Fitting a nanobody to a GyrI-like protein

How can a binder cover greasy side chains when charged ones sit right beside them? This site mixes proline, valine, leucine and methionine with acidic residues and a histidine, across helices and loops. Burying nonpolar surface favors association, but burying a charge without a partner is costly.

The target is a GyrI-like small molecule binding domain-containing protein from Chloroflexota, possibly just one domain of it: MSQELPKEAMEVTYTTAEEMPQEIKNLIYEQWLPHALRGLLEGVRELPREYRDKVLKKMSRGCGVLGTPVVGVTPGMGLEAYKLHACDLQPPLGPRDIEQFGDVIQVDYHHPLDKDGKPVCHCPFVILGLIEPFPELCQCAANLGAEYIEVATGKPCHKVEVMASPHTTGDPYIRYLVYLKPPVSSNTRDE

The starting binder is a 125-residue nanobody: QVQLVESGGGSVQAGGSLRLSCAASGRTSSIRLMAWFRQAPGKERENVAVINRSGDRTYYAESVKGRFTISRDNAKNTVYLQMNSLKPEDTAVYYCAAFTVETRGNFIIGASDYWGQGTQVTVSS

Predicted complex (target, then binder):
Amino acid sequence: MSQELPKEAMEVTYTTAEEMPQEIKNLIYEQWLPHALRGLLEGVRELPREYRDKVLKKMSRGCGVLGTPVVGVTPGMGLEAYKLHACDLQPPLGPRDIEQFGDVIQVDYHHPLDKDGKPVCHCPFVILGLIEPFPELCQCAANLGAEYIEVATGKPCHKVEVMASPHTTGDPYIRYLVYLKPPVSSNTRDE
Amino acid sequence: QVQLVESGGGSVQAGGSLRLSCAASGRTSSIRLMAWFRQAPGKERENVAVINRSGDRTYYAESVKGRFTISRDNAKNTVYLQMNSLKPEDTAVYYCAAFTVETRGNFIIGASDYWGQGTQVTVSS
């Protein structure tokens, strides 16, 4: 069965989304964008790690536009108020256990569980069936979690490092470290 | 939507005690956390203590642990900060804050913060 496009799509130049017929918007959002986005996300998986990390960091910034109000973090809230808020987050969000050790903040994000007690990846791209879960999505989630800490504290996070995840270590949570200052290395400067 | 009024500030000698109060009014059902912050001249504002809605979870800054106690009276929508063994370093303007969420079902769809005007605490040596 061939899909028919409305004649308006075939004959009219659209300068704004408001000028676009709703049927065309539906086709774009329901079919074209998911397929294009799947191809893009598959391409991100194939990048060398350096470039993949850069793309995932920019993706997390975009996700943070909606994510920060939805997780309930406000600017200037402070780390400790955010910790008490985050440890009780309910489905569809998961709670976060946050502990600071000097200039390093450890976060355990506890995935929501399915009816069989298994952790569920709630990345919208996975839920929508655009991609299968893969280990680098945990880095994306950690980058977003670090953005919540930046909002709460007003201080930039220097580095975010995933230490455990369902996909790498088999744990039912993502554990990541947020570095508030550059990690010290005796050999980093020579390179 | 939420108004906060602090009281109980003042001057005391080192080793003394004060009790701050913060009365909340307006849409108090949206308050998820209440907190005390303080700001000394020339310093950044810092979190002193936090208490959740039920009062069963609290946080204290390391510099005040064992000396300060946060509590709440939900019937009066009021939060207290009992400050004991006061030191000159505790001198600051103390602010009450309320952190609210807006929900739709179980989803948080927004968050806001509200602040009092502050009350001065001065601890002389």

All structures and outcomes here are computed, and none is measured. Numbering runs sequentially along each chain, without an antibody scheme, and CDR1, CDR2 and CDR3 are the nanobody's binding loops. Every change is in the binder. Each step modifies the baseline, the best design so far, and is compared with it.

Problem 1. What happens with R32→K in CDR1, R53→K and S54→K in CDR2, and T103→R in CDR3?

Solution. The modelled interface holds about level, and the baseline stays. K32 keeps the arginine's hydrogen bonds and packing with target H85 and adds a salt bridge to target D88. Positions 53, 54 and 103 have no lasting target contact before or after. Binder L33 and V50 gain contacts with target L84 and E80, respectively, yet these additions bring no clear benefit.

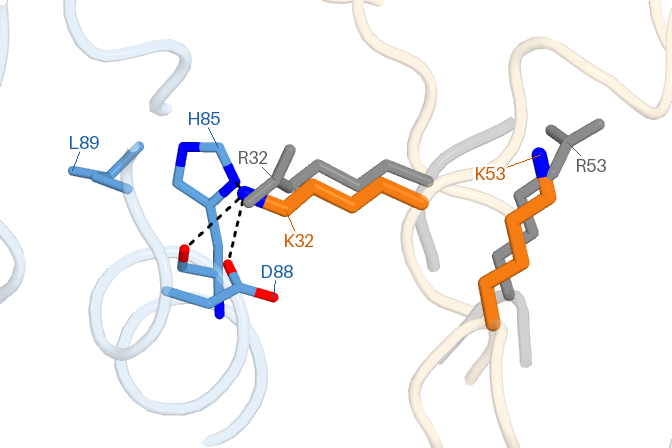
R32→K and R53→K with target H85, D88 and L89, showing old side chains in gray, new ones in orange and target residues in blue. Throughout, dashed lines are the polar contacts of just the one model drawn; the text follows the consensus of the predictions, so the two can differ.

Problem 2. How does the design respond to R57→S in CDR2 and N106→R in CDR3?

Solution. The modelled interface deteriorates sharply, so neither change is kept. R57 forms a salt bridge with target D88 in the baseline, while N106 only grazes target P91. The variant cannot be placed reliably, leaving its contacts unknown. Short, neutral serine cannot replace the charge pair, a plausible cause, although R106 may contribute.

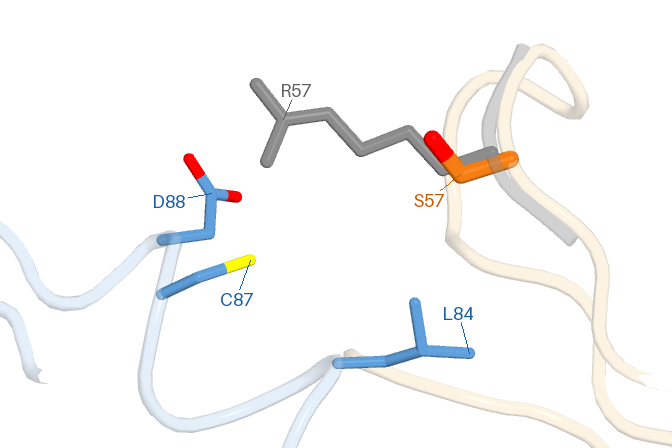
R57→S with target L84, C87 and D88.

Problem 3. What follows from Y59→A in CDR2, with F99→I and I108→R in CDR3?

Solution. A large deterioration leaves the model without a dependable binding position, and the baseline stands. There, Y59 rests against target E80, F99 against M77 and A81, and I108 against V70. Removing two aromatic rings and bringing a charge to a nonpolar contact could each do harm.

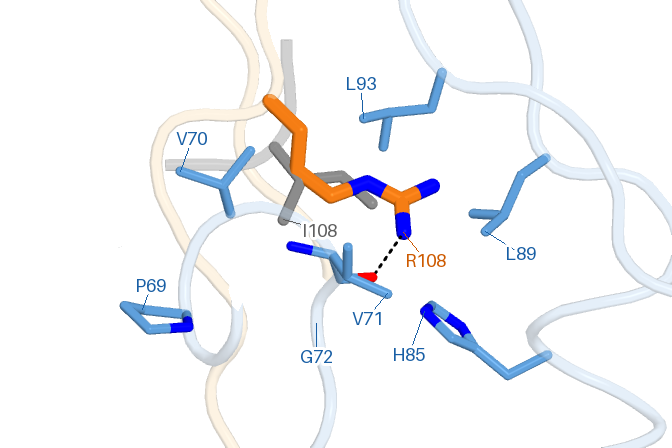
I108→R with target P69, V70, V71 and G72.

Problem 4. What is the effect of I108→W and S112→T, both in CDR3?

Solution. The modelled interface deteriorates greatly, and the pair is dropped. S112 merely brushes target T74, making I108, on target V70, the likelier source. Tryptophan is also hydrophobic, but its broad ring may not fit there. The variant's placement is too uncertain to confirm this.

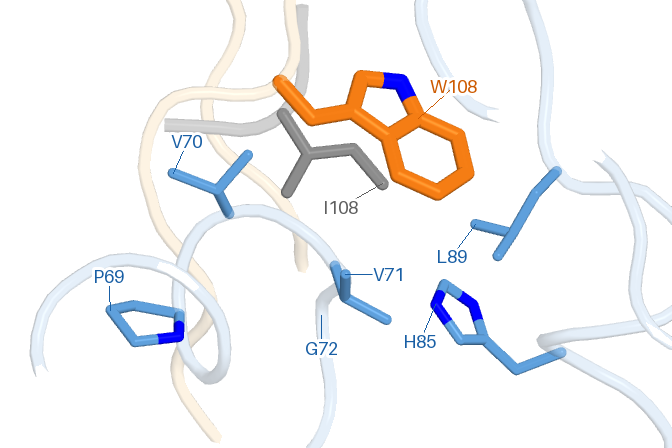
I108→W with target V70, G72, H85 and L89.

Problem 5. How do R57→F in CDR2 and I108→M in CDR3 fare?

Solution. They are discarded after a steep deterioration, with no trustworthy complex predicted. Phenylalanine cannot reproduce the salt bridge from R57 to target D88. Flexible methionine may cover target V70 less snugly than branched isoleucine. Either could account for the loss.

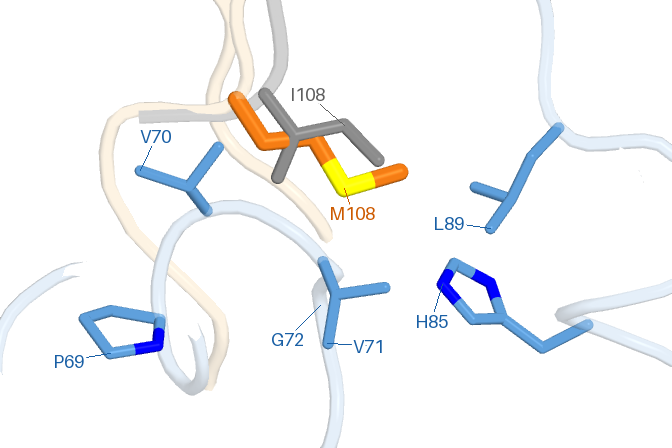
I108→M, overlaid on the baseline pose, with target V70, G72 and L89.

Problem 6. What comes of N52→Y in CDR2 and F99→L in CDR3?

Solution. The modelled interface deteriorates severely, and the baseline remains. N52 has no persistent contact to lose, though tyrosine might crowd its surroundings. Leucine may cover target M77 and A81 less well than the flat ring of F99. With the docking unresolved, both explanations stay open.

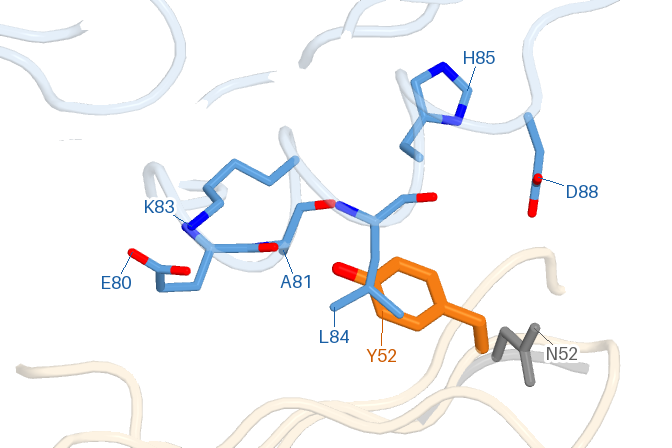
N52→Y, overlaid on the baseline pose, with target E80, L84 and D88.

Problem 7. Where do L33→F in CDR1, V50→I in CDR2, and S112→N and D113→E in CDR3 lead?

Solution. The result is a major deterioration, with no settled pose, and the set is dropped. In the baseline, L33 and V50 both contact target A81, and V50 also meets L84. Enlarging both may overfill that space. S112 and D113 only skim the target near T74, but their changes cannot be excluded.

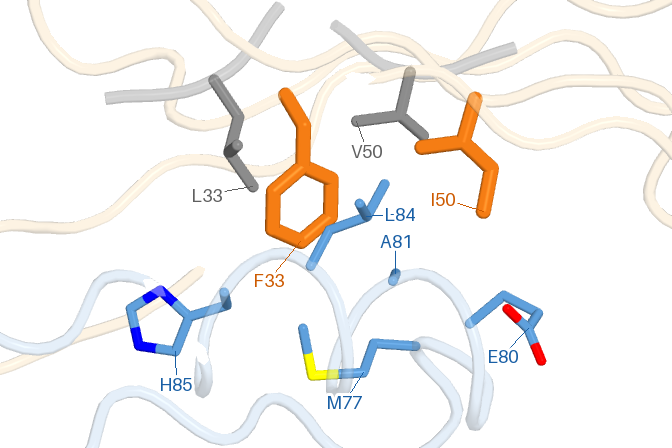
L33→F and V50→I with target E80, A81, L84 and H85.

Problem 8. What does R32→K in CDR1 do alongside V50→D in CDR2?

Solution. The modelled interface deteriorates heavily, and neither change carries forward. No reliable arrangement emerges, but K32 preserves the bonds to target H85 in step 1, so suspicion falls on D50. It replaces a nonpolar contact on target A81 and L84 with a negative charge, close to acidic E80.

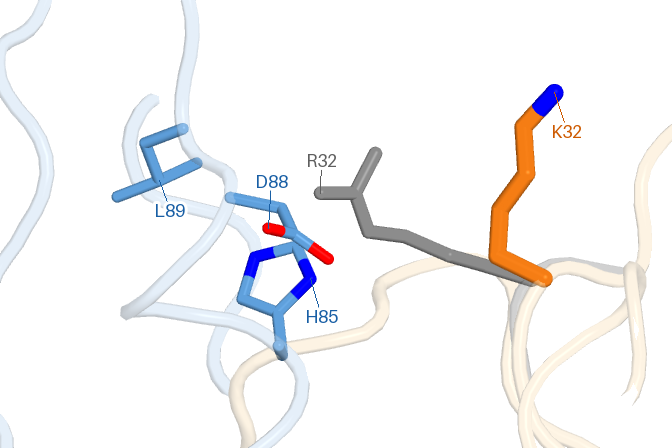
R32→K, overlaid on the baseline pose, with target H85, D88 and L89.

Problem 9. What results from R32→T in CDR1, with F99→H and D113→L in CDR3?

Solution. The modelled interface improves, and this design becomes the baseline. T32 gives up the hydrogen bonds to target H85, barely reaching it. H99 keeps the contact with target M77, loses A81, gains T74 and H85, and hydrogen-bonds to the G72 backbone. L113 lies against target G76 and M77, whereas aspartate only grazes T74 and P75. The new hydrogen bond or the swap of charge for nonpolar packing may help, but neither is tested alone.

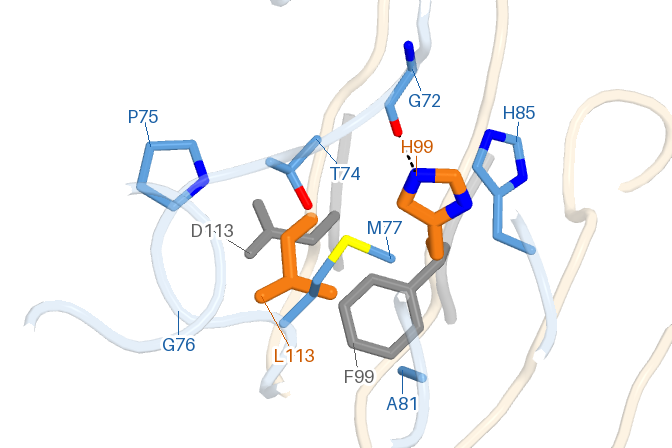
F99→H and D113→L with target G72, T74, G76, M77 and H85.

Problem 10. How does the design take L33→I in CDR1 and F107→Y in CDR3?

Solution. Both join the baseline, because the modelled interface improves. I33 retains leucine's contact with target A81 and adds L84, suggesting that its branching suits this helix face. Y107 loses the steady contact that phenylalanine makes with target P92. The contacts point toward I33, without isolating its effect.

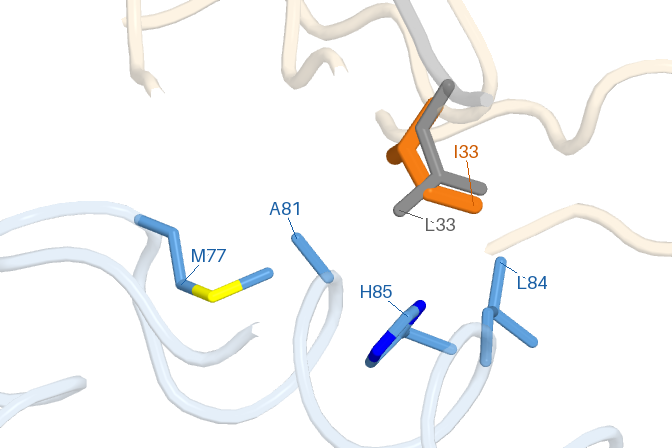
L33→I with target M77, A81, L84 and H85.

Problem 11. What happens with V50→Y in CDR2 and A111→L in CDR3?

Solution. The modelled interface deteriorates drastically, so the baseline is retained. V50 sits against target A81 and L84, and A111 against G72. Glycine lets a partner approach its backbone closely, so bulk here, or at position 50, could force the surfaces apart. The model offers no firm placement to check.

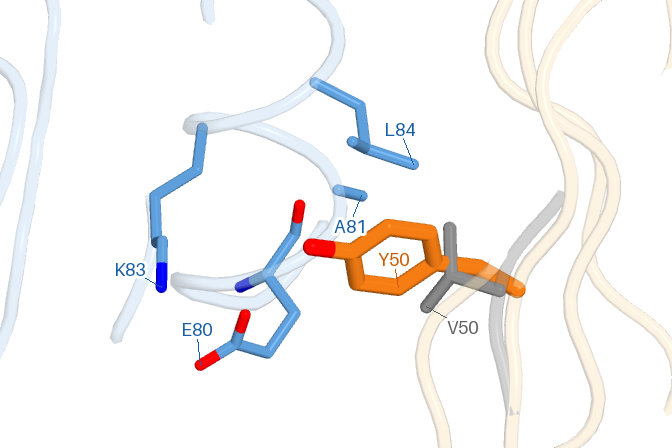
V50→Y, overlaid on the baseline pose, with target E80, A81 and L84.

Problem 12. What follows from T32→R in CDR1, T58→I in CDR2, and H99→F and L113→G in CDR3?

Solution. An improvement in the modelled interface makes this the new baseline. R32 and I58 lightly touch target H85 and L84, respectively, where neither threonine holds a contact. F99 returns to target M77 and A81, giving up histidine's G72 hydrogen bond and its T74 and H85 contacts. G113 loses leucine's packing on G76 and M77 and just brushes T74, while binder R57 gains packing against target D88. The contacts do not readily explain the gain, but the new ones from step 9 are evidently dispensable here.

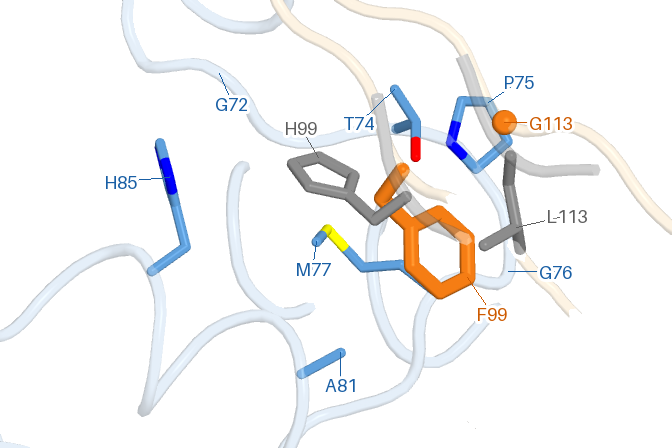
H99→F and L113→G with target G72, T74, G76, M77 and A81.

Problem 13. How do V50→I and Y59→H in CDR2 combine with F99→R and I109→L in CDR3?

Solution. The modelled interface deteriorates by a wide margin, losing any well-defined pose, and nothing is kept. In the baseline, V50, Y59 and F99 cover target M77, E80, A81 and L84 between them, while I109 hardly reaches V70. A charged arginine on the nonpolar M77 and A81 is one plausible problem among several.

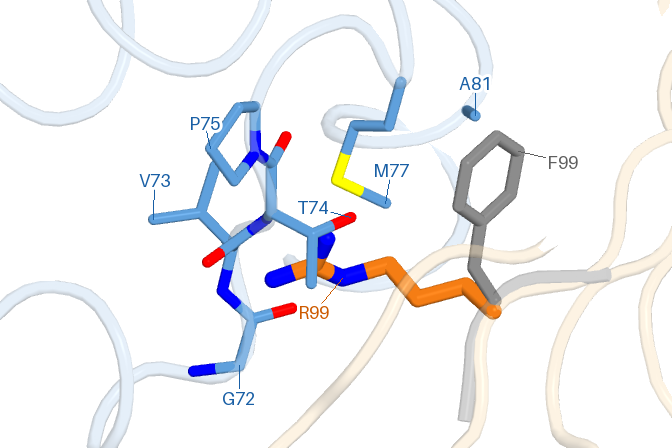
F99→R, overlaid on the baseline pose, with target G72, T74, M77 and A81.

Problem 14. What is the effect of V50→W and I58→S, both in CDR2?

Solution. A large deterioration keeps the baseline in place, and the variant's position is uncertain. Serine replaces a side chain that only skims target L84. Tryptophan seems the likelier cause, needing far more room than valine occupies against target A81 and L84.

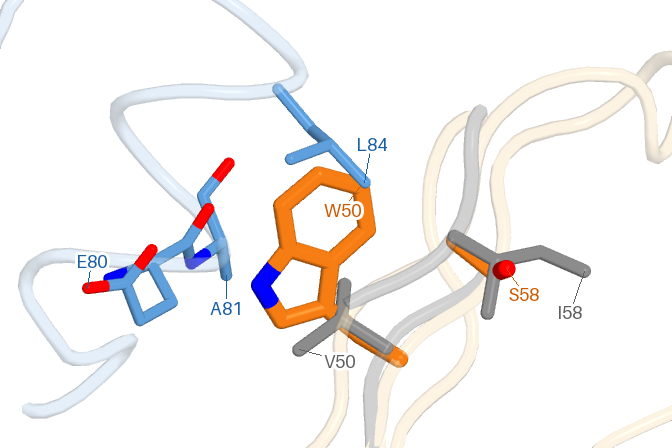
V50→W and I58→S, overlaid on the baseline pose, with target E80, A81 and L84.

Problem 15. What comes of S112→R and G113→P, both in CDR3?

Solution. The modelled interface deteriorates, and the pair is set aside. R112, like serine, only grazes target T74. P113 meets T74 more fully than glycine does, and binder R32 settles against target H85. These added contacts do not explain the decline, though proline may restrict the loop unfavorably.

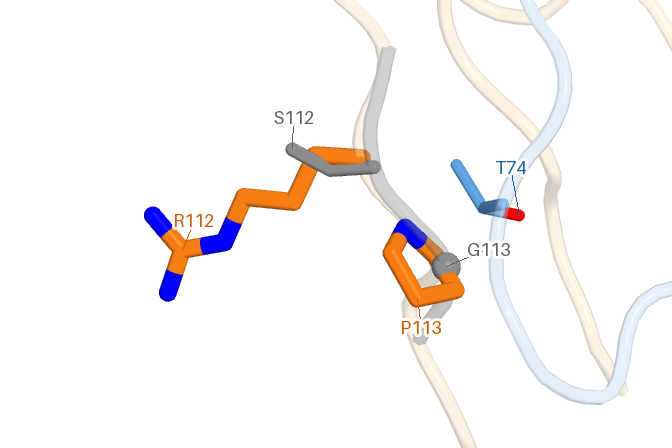
G113→P and S112→R with target T74.

Problem 16. How does the design respond to N106→V, G110→I and A111→F, all in CDR3?

Solution. The modelled interface deteriorates sharply, with no credible pose, and the baseline holds. There, N106 brushes target P91 and P92, G110 brushes P69, and A111 lies against G72. Large side chains at 110 and 111 may prevent that close approach, and losing glycine may also reshape the loop.

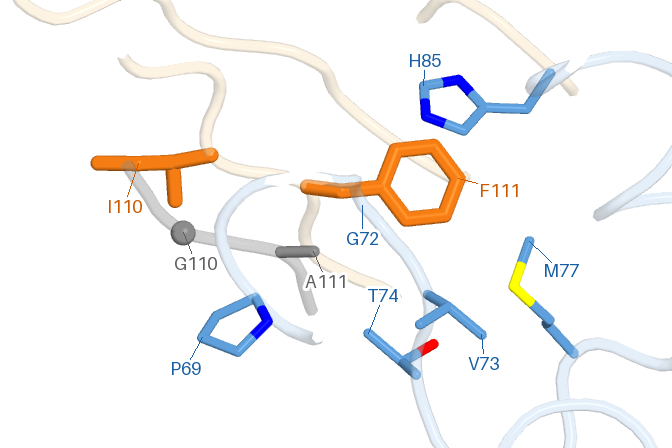
A111→F and G110→I with target P69, G72, T74 and M77.

The best design overall comes from step 12: QVQLVESGGGSVQAGGSLRLSCAASGRTSSIRIMAWFRQAPGKERENVAVINRSGDRIYYAESVKGRFTISRDNAKNTVYLQMNSLKPEDTAVYYCAAFTVETRGNYIIGASGYWGQGTQVTVSS

It differs from the start by L33→I, T58→I, F107→Y and D113→G. Its modelled interface is much improved, although the prediction carries only moderate confidence.

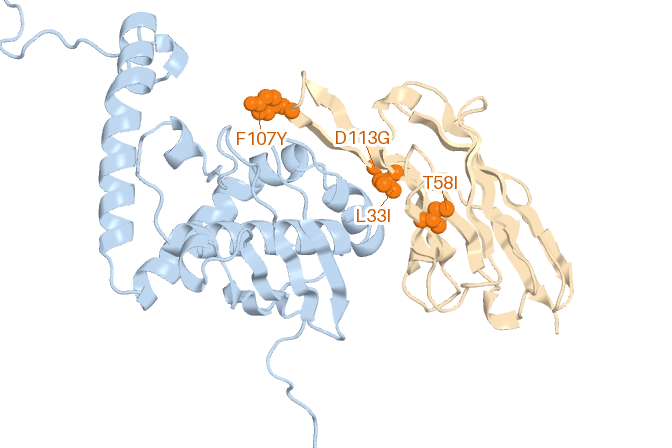
The whole final complex, with the target pale blue, the binder pale orange and side chains that differ from the start as orange spheres.

What does this target want? The predictions favor compact nonpolar side chains on its helix face, with binder I33 against target A81, L84 and H85, and V50 against A81 and L84. They favor rings alongside: Y59 on target E80, and phenylalanine at 99 on M77 and A81, with histidine also workable. Binder R57 pairs with target D88 while lying along L84 and C87, and framework E44 pairs with target K155. In CDR3, I108 covers target V70 and G72, small A111 approaches G72, and Y107 does contact P92 in the final model. Both improving changes at 113 leave it uncharged, with leucine or glycine.

Since changes always come in groups, the cautions are inferences. The predictions argue against enlarging or charging position 50, enlarging 110 or 111, removing the positive charge at 57, replacing Y59 or I108, and putting an aliphatic side chain or arginine at 99. They favor a close fit over simply adding bulk or contacts.